Scientist: The target is the ATP-dependent Clp protease adapter protein ClpS from Stanieria.

Target sequence: MSVGTSIIEKSSTSTVRKPAPRYRVLLHNDDFNSMEYVVETLMQTIAGMTQPQAVNIMMEAHTNGVGLVIICTLEHAEFYCETLCNHGLTSTIEPDE

Starting minibinder: SMKKFAKIVLKLGNDIIEMPKPLSEKNKKELERKWKELLKEGKKVIKEEPKEAKKIKEYLKLMASVLAPLLPPEAFDEYEEEFVKNQ

The predicted pose of the binder on its target:
Amino acid sequence: MSVGTSIIEKSSTSTVRKPAPRYRVLLHNDDFNSMEYVVETLMQTIAGMTQPQAVNIMMEAHTNGVGLVIICTLEHAEFYCETLCNHGLTSTIEPDE
Amino acid sequence: SMKKFAKIVLKLGNDIIEMPKPLSEKNKKELERKWKELLKEGKKVIKEEPKEAKKIKEYLKLMASVLAPLLPPEAFDEYEEEFVKNQ
């Protein structure tokens, strides 16, 4: 029987809807804003974002040029990206496949 | 080097995020060990790459605030002496 997902069909795909495409919200390296400002902005924009998570995302962006903020629906990703950019950060979105 | 410093920050941050709460004594000691390693590498970077000193101090300040609720106050004595008071 369905072993690892005993309730998955009943909870994840309620009935007739297709799963929404997922999008990655990315933060790009920023040498212009203070780190405190970047951390505060991430925590204010993304619900549930903790300080350790924001610090890690910022360091990932510093090290690799880009850090992954969140994976969500297109509509949410567009809102997050626009909000981050309106606060002076550099953000983009891309499909999560 | 700044590269090594960043690697320690990321490993420490991942540990803080992933470790089960409440922290075991073993996990607290591991966080303390990495924190001390980060301080040591931060001093090295400041000496070798003085232009990076502001970035190092900013990251250490943020990491200290993240660690403060998890570790005893004594874990921050070296940080306070070396990076806050000794500009």

Colleague: All structures and changes in binding here are computed, not measured.

Scientist: Is valine 66 to isoleucine, in the binder's third helix, a gain-of-affinity substitution?

Colleague: Yes, predicted affinity improves greatly, making this the baseline. Valine rests against target Gln51 and Pro52; the larger isoleucine also reaches Val55. Binder Tyr59 and Leu62 now meet that valine too, and binder Phe5 meets target Met59, suggesting snugger hydrophobic packing.

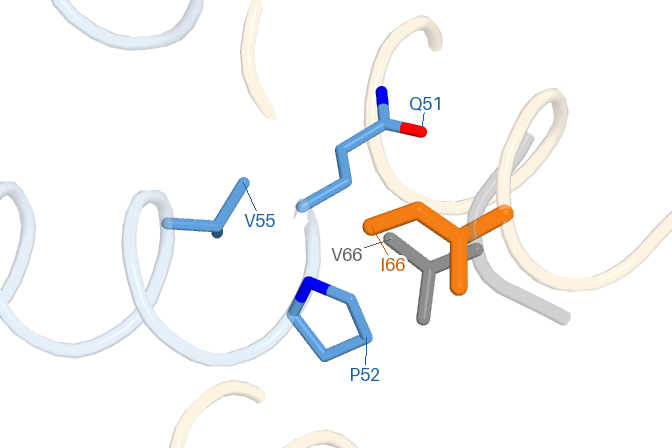
Valine 66 to isoleucine, with the old side chain gray, the new orange, and target Gln51, Pro52 and Val55 blue. Only one of the repeated predictions is pictured each time, with dashes for its possible hydrogen bonds; the text follows the consensus of the predictions, so the two can differ.

Scientist: With valine 9 to phenylalanine and isoleucine 17 to leucine, both in the first helix, does the binder hold on as well?

Colleague: No, it is predicted to hold far less well. The ring adds target Val55 to an existing Met59 contact, while leucine keeps isoleucine's partners, target Pro52 and Gln53. Binder Tyr59 loses target Val55. This variant cannot separate the two changes.

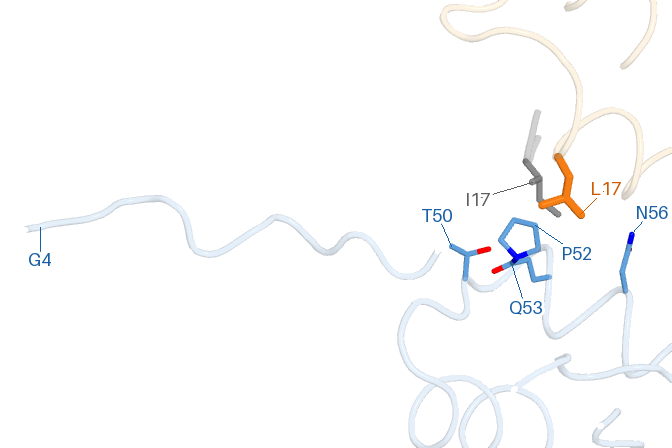
Isoleucine 17 to leucine near target Pro52, Gln53 and Asn56.

Scientist: Any binding penalty from isoleucine 17 to leucine alone?

Colleague: Yes, a large predicted penalty. Target Pro52 and Gln53 remain in contact, but binder Phe5 leaves target Met59. Leucine branches farther from the backbone, so shape may matter here.

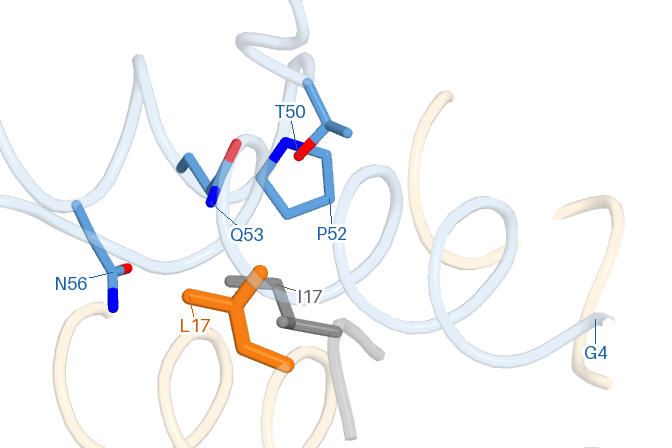
Isoleucine 17 to leucine alone, near target Pro52, Gln53 and Asn56.

Scientist: Is valine 9 to phenylalanine alone worse than the baseline?

Colleague: No, predicted binding is better, and it becomes the baseline. The ring spans target Val55 and Met59, plausibly burying more greasy surface, though binder Tyr59 loses that valine. Binder Ala6 gains target Thr63, and binder Lys55 forms a salt bridge with target Asp31. Leucine was evidently the earlier pair's liability.

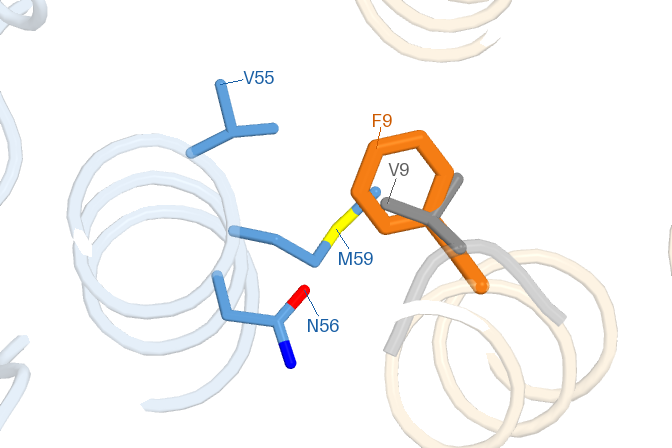
Valine 9 to phenylalanine near target Val55, Asn56 and Met59.

Scientist: Do isoleucine 16 to glutamine and lysine 55 to arginine raise affinity?

Colleague: No, predicted affinity falls sharply. Glutamine still touches target Pro52. In the third helix, arginine keeps lysine's contacts with target Asp31, Met35 and His62, adding a hydrogen bond to the histidine, while binder Ile66 loses target Gln51. Polar glutamine may cover proline poorly, but neither change is isolated.

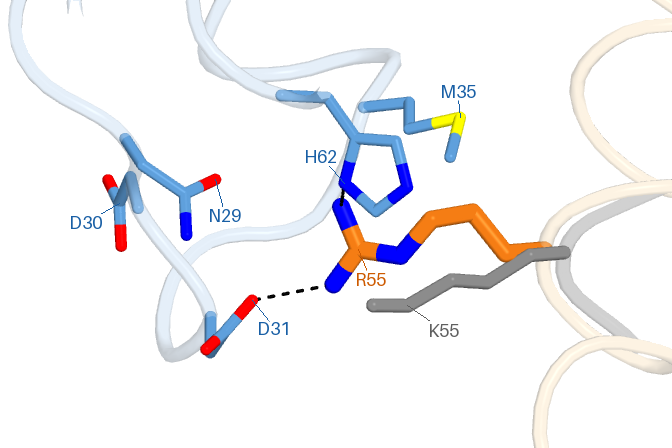
Lysine 55 to arginine near target Asp31, Met35 and His62.

Scientist: Does the isoleucine 17 to valine variant keep its grip?

Colleague: No, its modelled grip is far weaker. Target Pro52 and Gln53 are still its partners, so contacts don't explain this. With leucine also losing, isoleucine's size and branching both seem to matter.

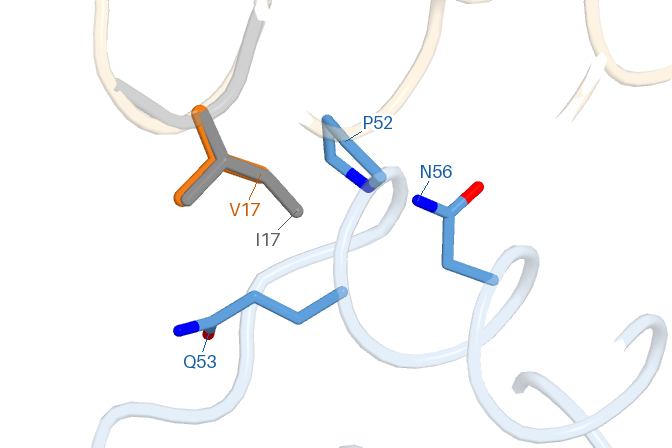
Isoleucine 17 to valine near target Pro52, Gln53 and Asn56.

Scientist: Is there a penalty for phenylalanine 5 to serine?

Colleague: Yes, a large one is predicted. The ring lies against target Met59, whereas serine makes no lasting contact. The binder shifts, its Ala6 leaving target Met59 and Thr63 and its Phe9 leaving Val55. Despite new contacts elsewhere, the ring seems needed to seat the first helix.

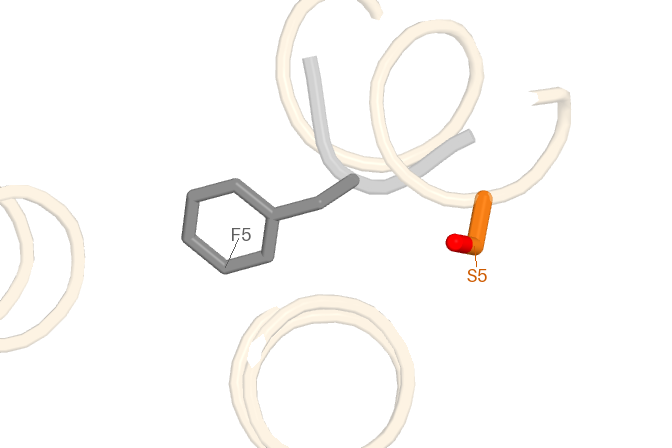
Phenylalanine 5 to serine, with the old binder laid onto the new pose and no target residue close enough to draw.

Scientist: Is serine 65 to tyrosine a worse binder?

Colleague: Yes, far worse in the prediction. Serine hydrogen-bonds to target Gln51, while tyrosine finds no steady partner. Its hydroxyl probably sits too far out to replace that bond.

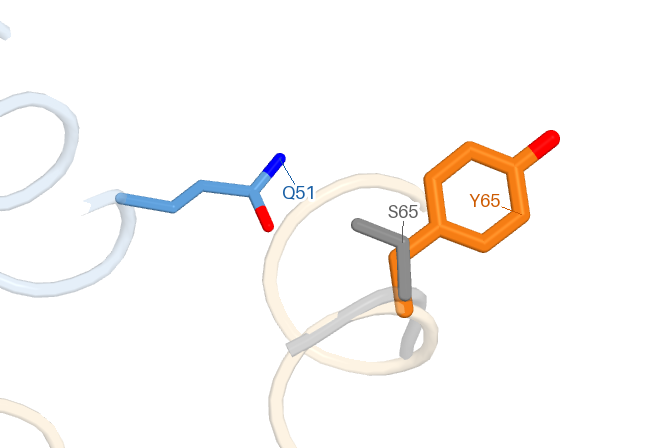
Serine 65 to tyrosine near target Gln51.

Scientist: Do phenylalanine 9 to tyrosine and tyrosine 59 to leucine gain affinity?

Colleague: No, they reduce predicted affinity. Binder Tyr9 keeps target Val55 and Met59. Binder Leu59 retains target Met35 and Met59 but loses Met58 and His62, and binder Leu10 loses its backbone hydrogen bond to target Asn56. Leucine's shorter reach may contribute, though either change could be responsible.

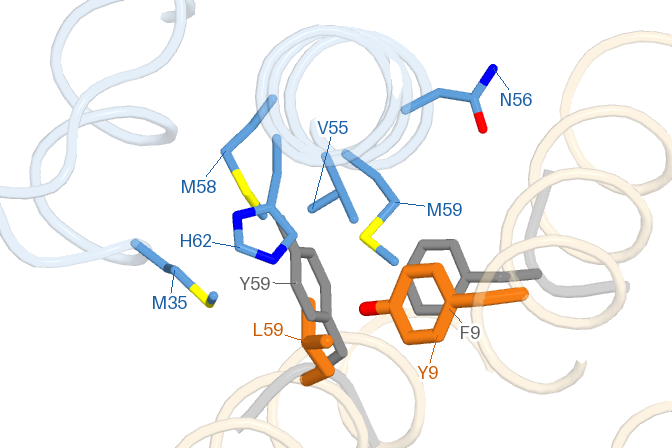
Tyrosine 59 to leucine and phenylalanine 9 to tyrosine near target Met35, Val55, Met58, Met59 and His62.

Scientist: With phenylalanine 9 to leucine and leucine 62 to arginine, does it hold on as well?

Colleague: No, it is predicted to hold far less well, with no reliable placement on the target. Binder Leu62 had lain against target Met35 and Val55. A charge there could be costly, as could losing the binder's ring over target Val55 and Met59.

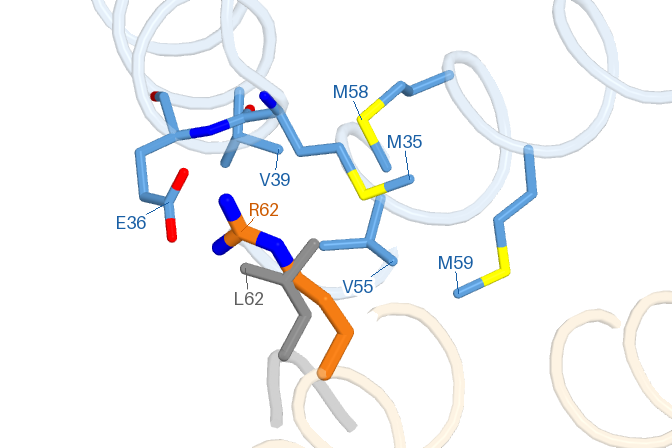
Leucine 62 to arginine near target Met35, Val39 and Val55.

Scientist: Any penalty from methionine 63 to glutamine with isoleucine 66 to valine?

Colleague: None; it's a predicted bonus, and the new baseline. Binder Met63 had no lasting contact, and glutamine only grazes target Val55. The restored binder Val66 now reaches target Gln51, Pro52 and Val55, as isoleucine did. Binder Tyr59 gains a hydrogen bond to target His62, while the Asp31 salt bridge and binder Ala6's contact with target Met59 disappear. Neither change can take the credit alone.

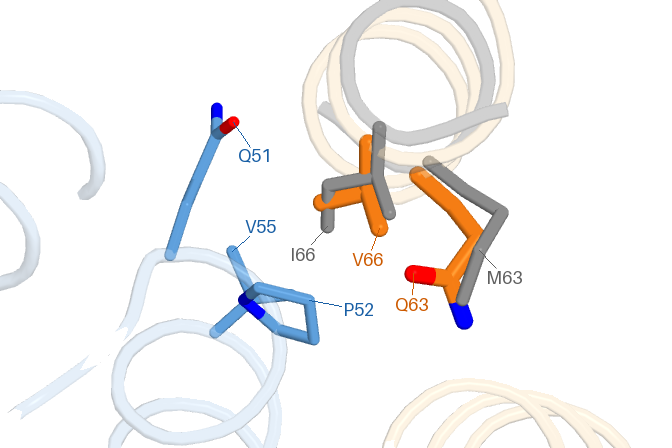
Isoleucine 66 to valine and methionine 63 to glutamine near target Gln51, Pro52 and Val55.

Scientist: Is alanine 6 to leucine with tyrosine 59 to leucine worse than that baseline?

Colleague: Yes, predicted binding is far worse. Binder Leu6 keeps target Thr63, but binder Leu59 loses target His62, hydrogen bond included, and binder Leu10 leaves target Asn56. Both variants replacing this tyrosine lose, which casts suspicion without proving it.

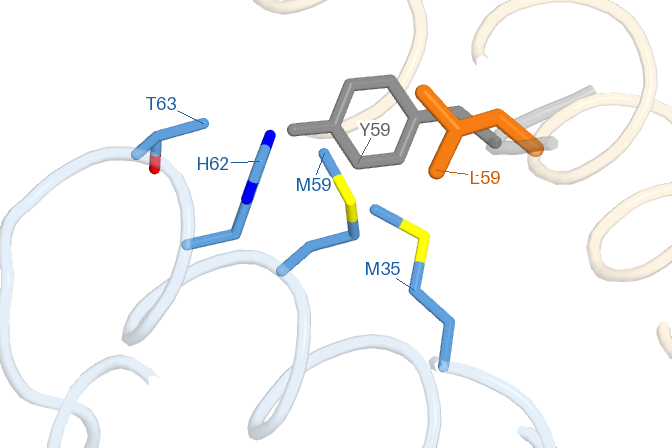
Tyrosine 59 to leucine near target Met35, Met59 and His62.

Scientist: Is lysine 55 to isoleucine an affinity gain?

Colleague: No, predicted affinity is essentially unchanged, so lysine stays. Isoleucine keeps target His62 and adds Met35, while binder Tyr59 loses its hydrogen bond to the histidine. Positive charge seems dispensable here.

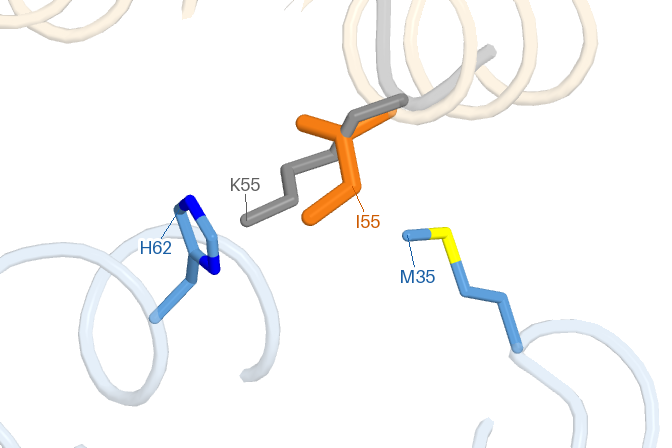
Lysine 55 to isoleucine near target Met35 and His62.

Scientist: Does asparagine 14 to aspartate hold on as well?

Colleague: Yes, about as well in the model, and the baseline stands. Both hydrogen-bond to target Asn56, presumably because either offers an oxygen to its amide.

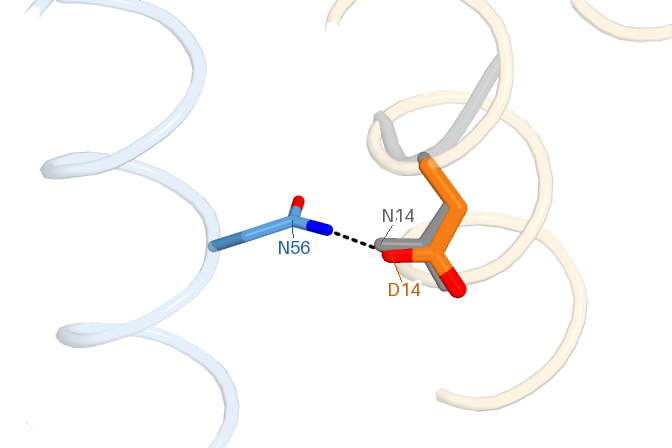
Asparagine 14 to aspartate near target Asn56.

Scientist: Any binding cost from leucine 62 to isoleucine?

Colleague: None predicted, and no bonus either, so leucine stays. Isoleucine adds target Val39 and Met58 to Met35 and Val55. Either hydrophobic shape appears adequate; more contacts need not mean improvement.

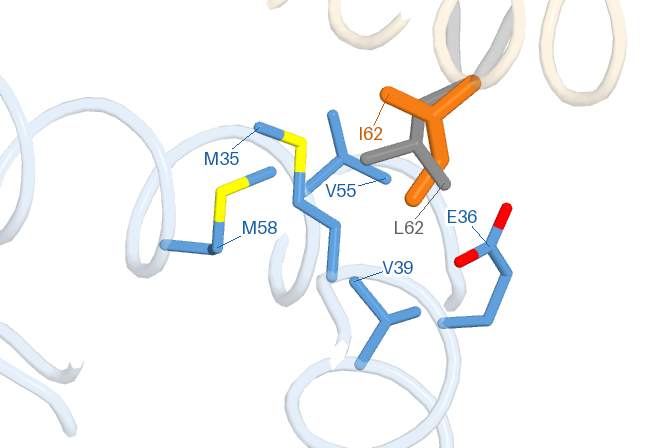
Leucine 62 to isoleucine near target Met35, Val39, Val55 and Met58.

Scientist: Is glycine 13 to leucine worse than the baseline?

Colleague: Yes, far worse by prediction. Glycine just brushes target Asn56; leucine presses against Pro52, Val55 and Asn56. Binder Leu10 and Asn14 both lose their hydrogen bonds to that asparagine, suggesting the bulk wedges the first helix away.

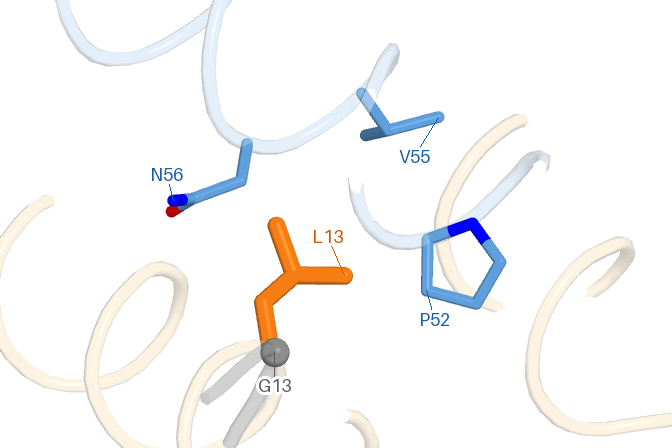
Glycine 13 to leucine near target Pro52, Val55 and Asn56.

Scientist: Do leucine 10 to arginine and isoleucine 17 to glutamate improve affinity?

Colleague: No, computed affinity drops steeply. Arginine preserves leucine's contacts with target Asn56, Met59 and Glu60. Glutamate keeps target Pro52 and Gln53 and adds a hydrogen bond to Thr50. However, binder Val66 loses target Val55, and binder Tyr59 its bond to target His62. Position 17's earlier sensitivity makes glutamate a suspect, though not an isolated one.

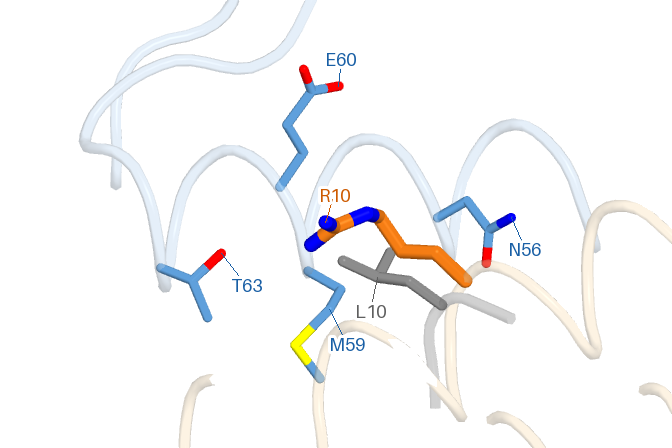
Leucine 10 to arginine near target Asn56, Met59 and Glu60.

Scientist: Does lysine 55 to arginine alone keep the same hold?

Colleague: Yes, the predicted hold is comparable, so the baseline stays. Lysine rests against target His62; arginine only skims it and Met35. This points toward glutamine 16 as the earlier pair's problem, although the baseline then was different.

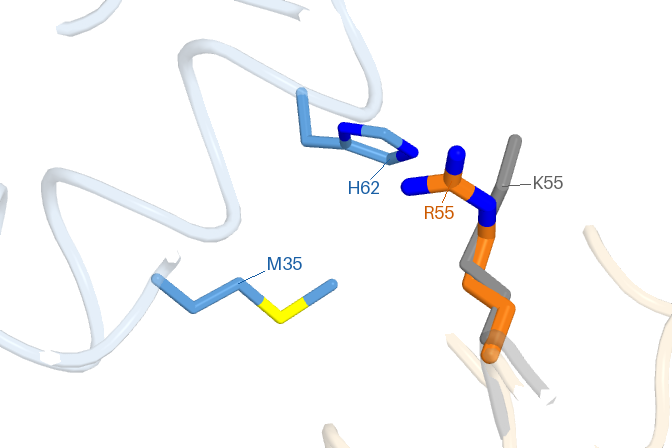
Lysine 55 to arginine near target Met35 and His62.

Scientist: Any penalty from phenylalanine 5 to proline?

Colleague: Yes, a large predicted penalty, and the binder finds no dependable pose. Proline removes the aromatic ring from target Met59, as serine did, and may also distort the helix.

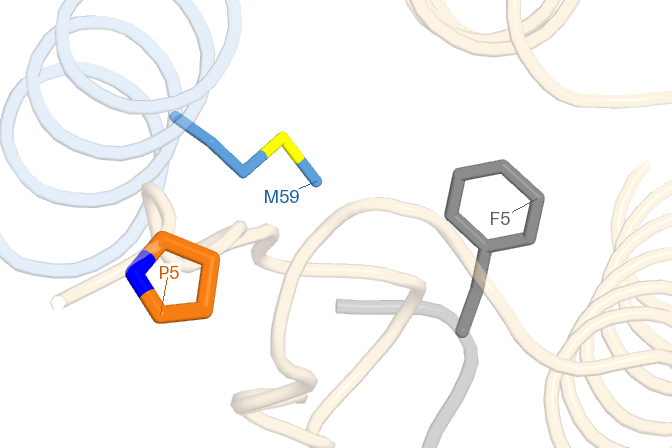
Phenylalanine 5 to proline near target Met59, with the variant laid onto the earlier design's pose.

Scientist: Which design is best overall?

Colleague: The one carrying valine 9 to phenylalanine and methionine 63 to glutamine, with position 66 back at valine. Its modelled interface is confident, and predicted binding is far better than at the start.

Final sequence: SMKKFAKIFLKLGNDIIEMPKPLSEKNKKELERKWKELLKEGKKVIKEEPKEAKKIKEYLKLQASVLAPLLPPEAFDEYEEEFVKNQ

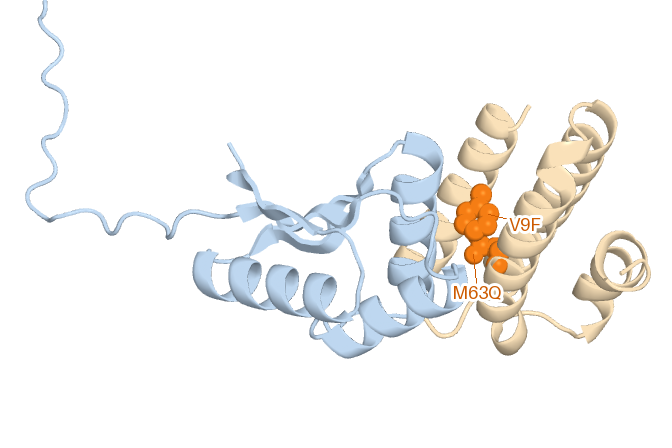
The final complex, with the target pale blue, the binder pale orange and side chains differing from the start as orange spheres.

Scientist: What does this target want from a binder?

Colleague: The predictions favor hydrophobic cover for target Met35, Pro52, Val55 and Met59. On the binder's first helix, that means phenylalanines at 5 and 9, isoleucine at 17, and probably hydrophobic residues at 10 and 16. On the third, it means leucine or isoleucine at 62, valine or isoleucine at 66 depending on the surrounding changes, and probably Tyr59 reaching target His62.

They also favor short polar partners: binder Ser65 for target Gln51, and asparagine or aspartate at binder position 14 for target Asn56, which also bonds to the binder's backbone at 10. Binder position 55 tolerates lysine, arginine or isoleucine.

In the binder, the predictions argue against bulk at 13 or 65, losing the ring at 5, and even conservative swaps at 17. Charge at 62 is suspect too, though seen only in combination.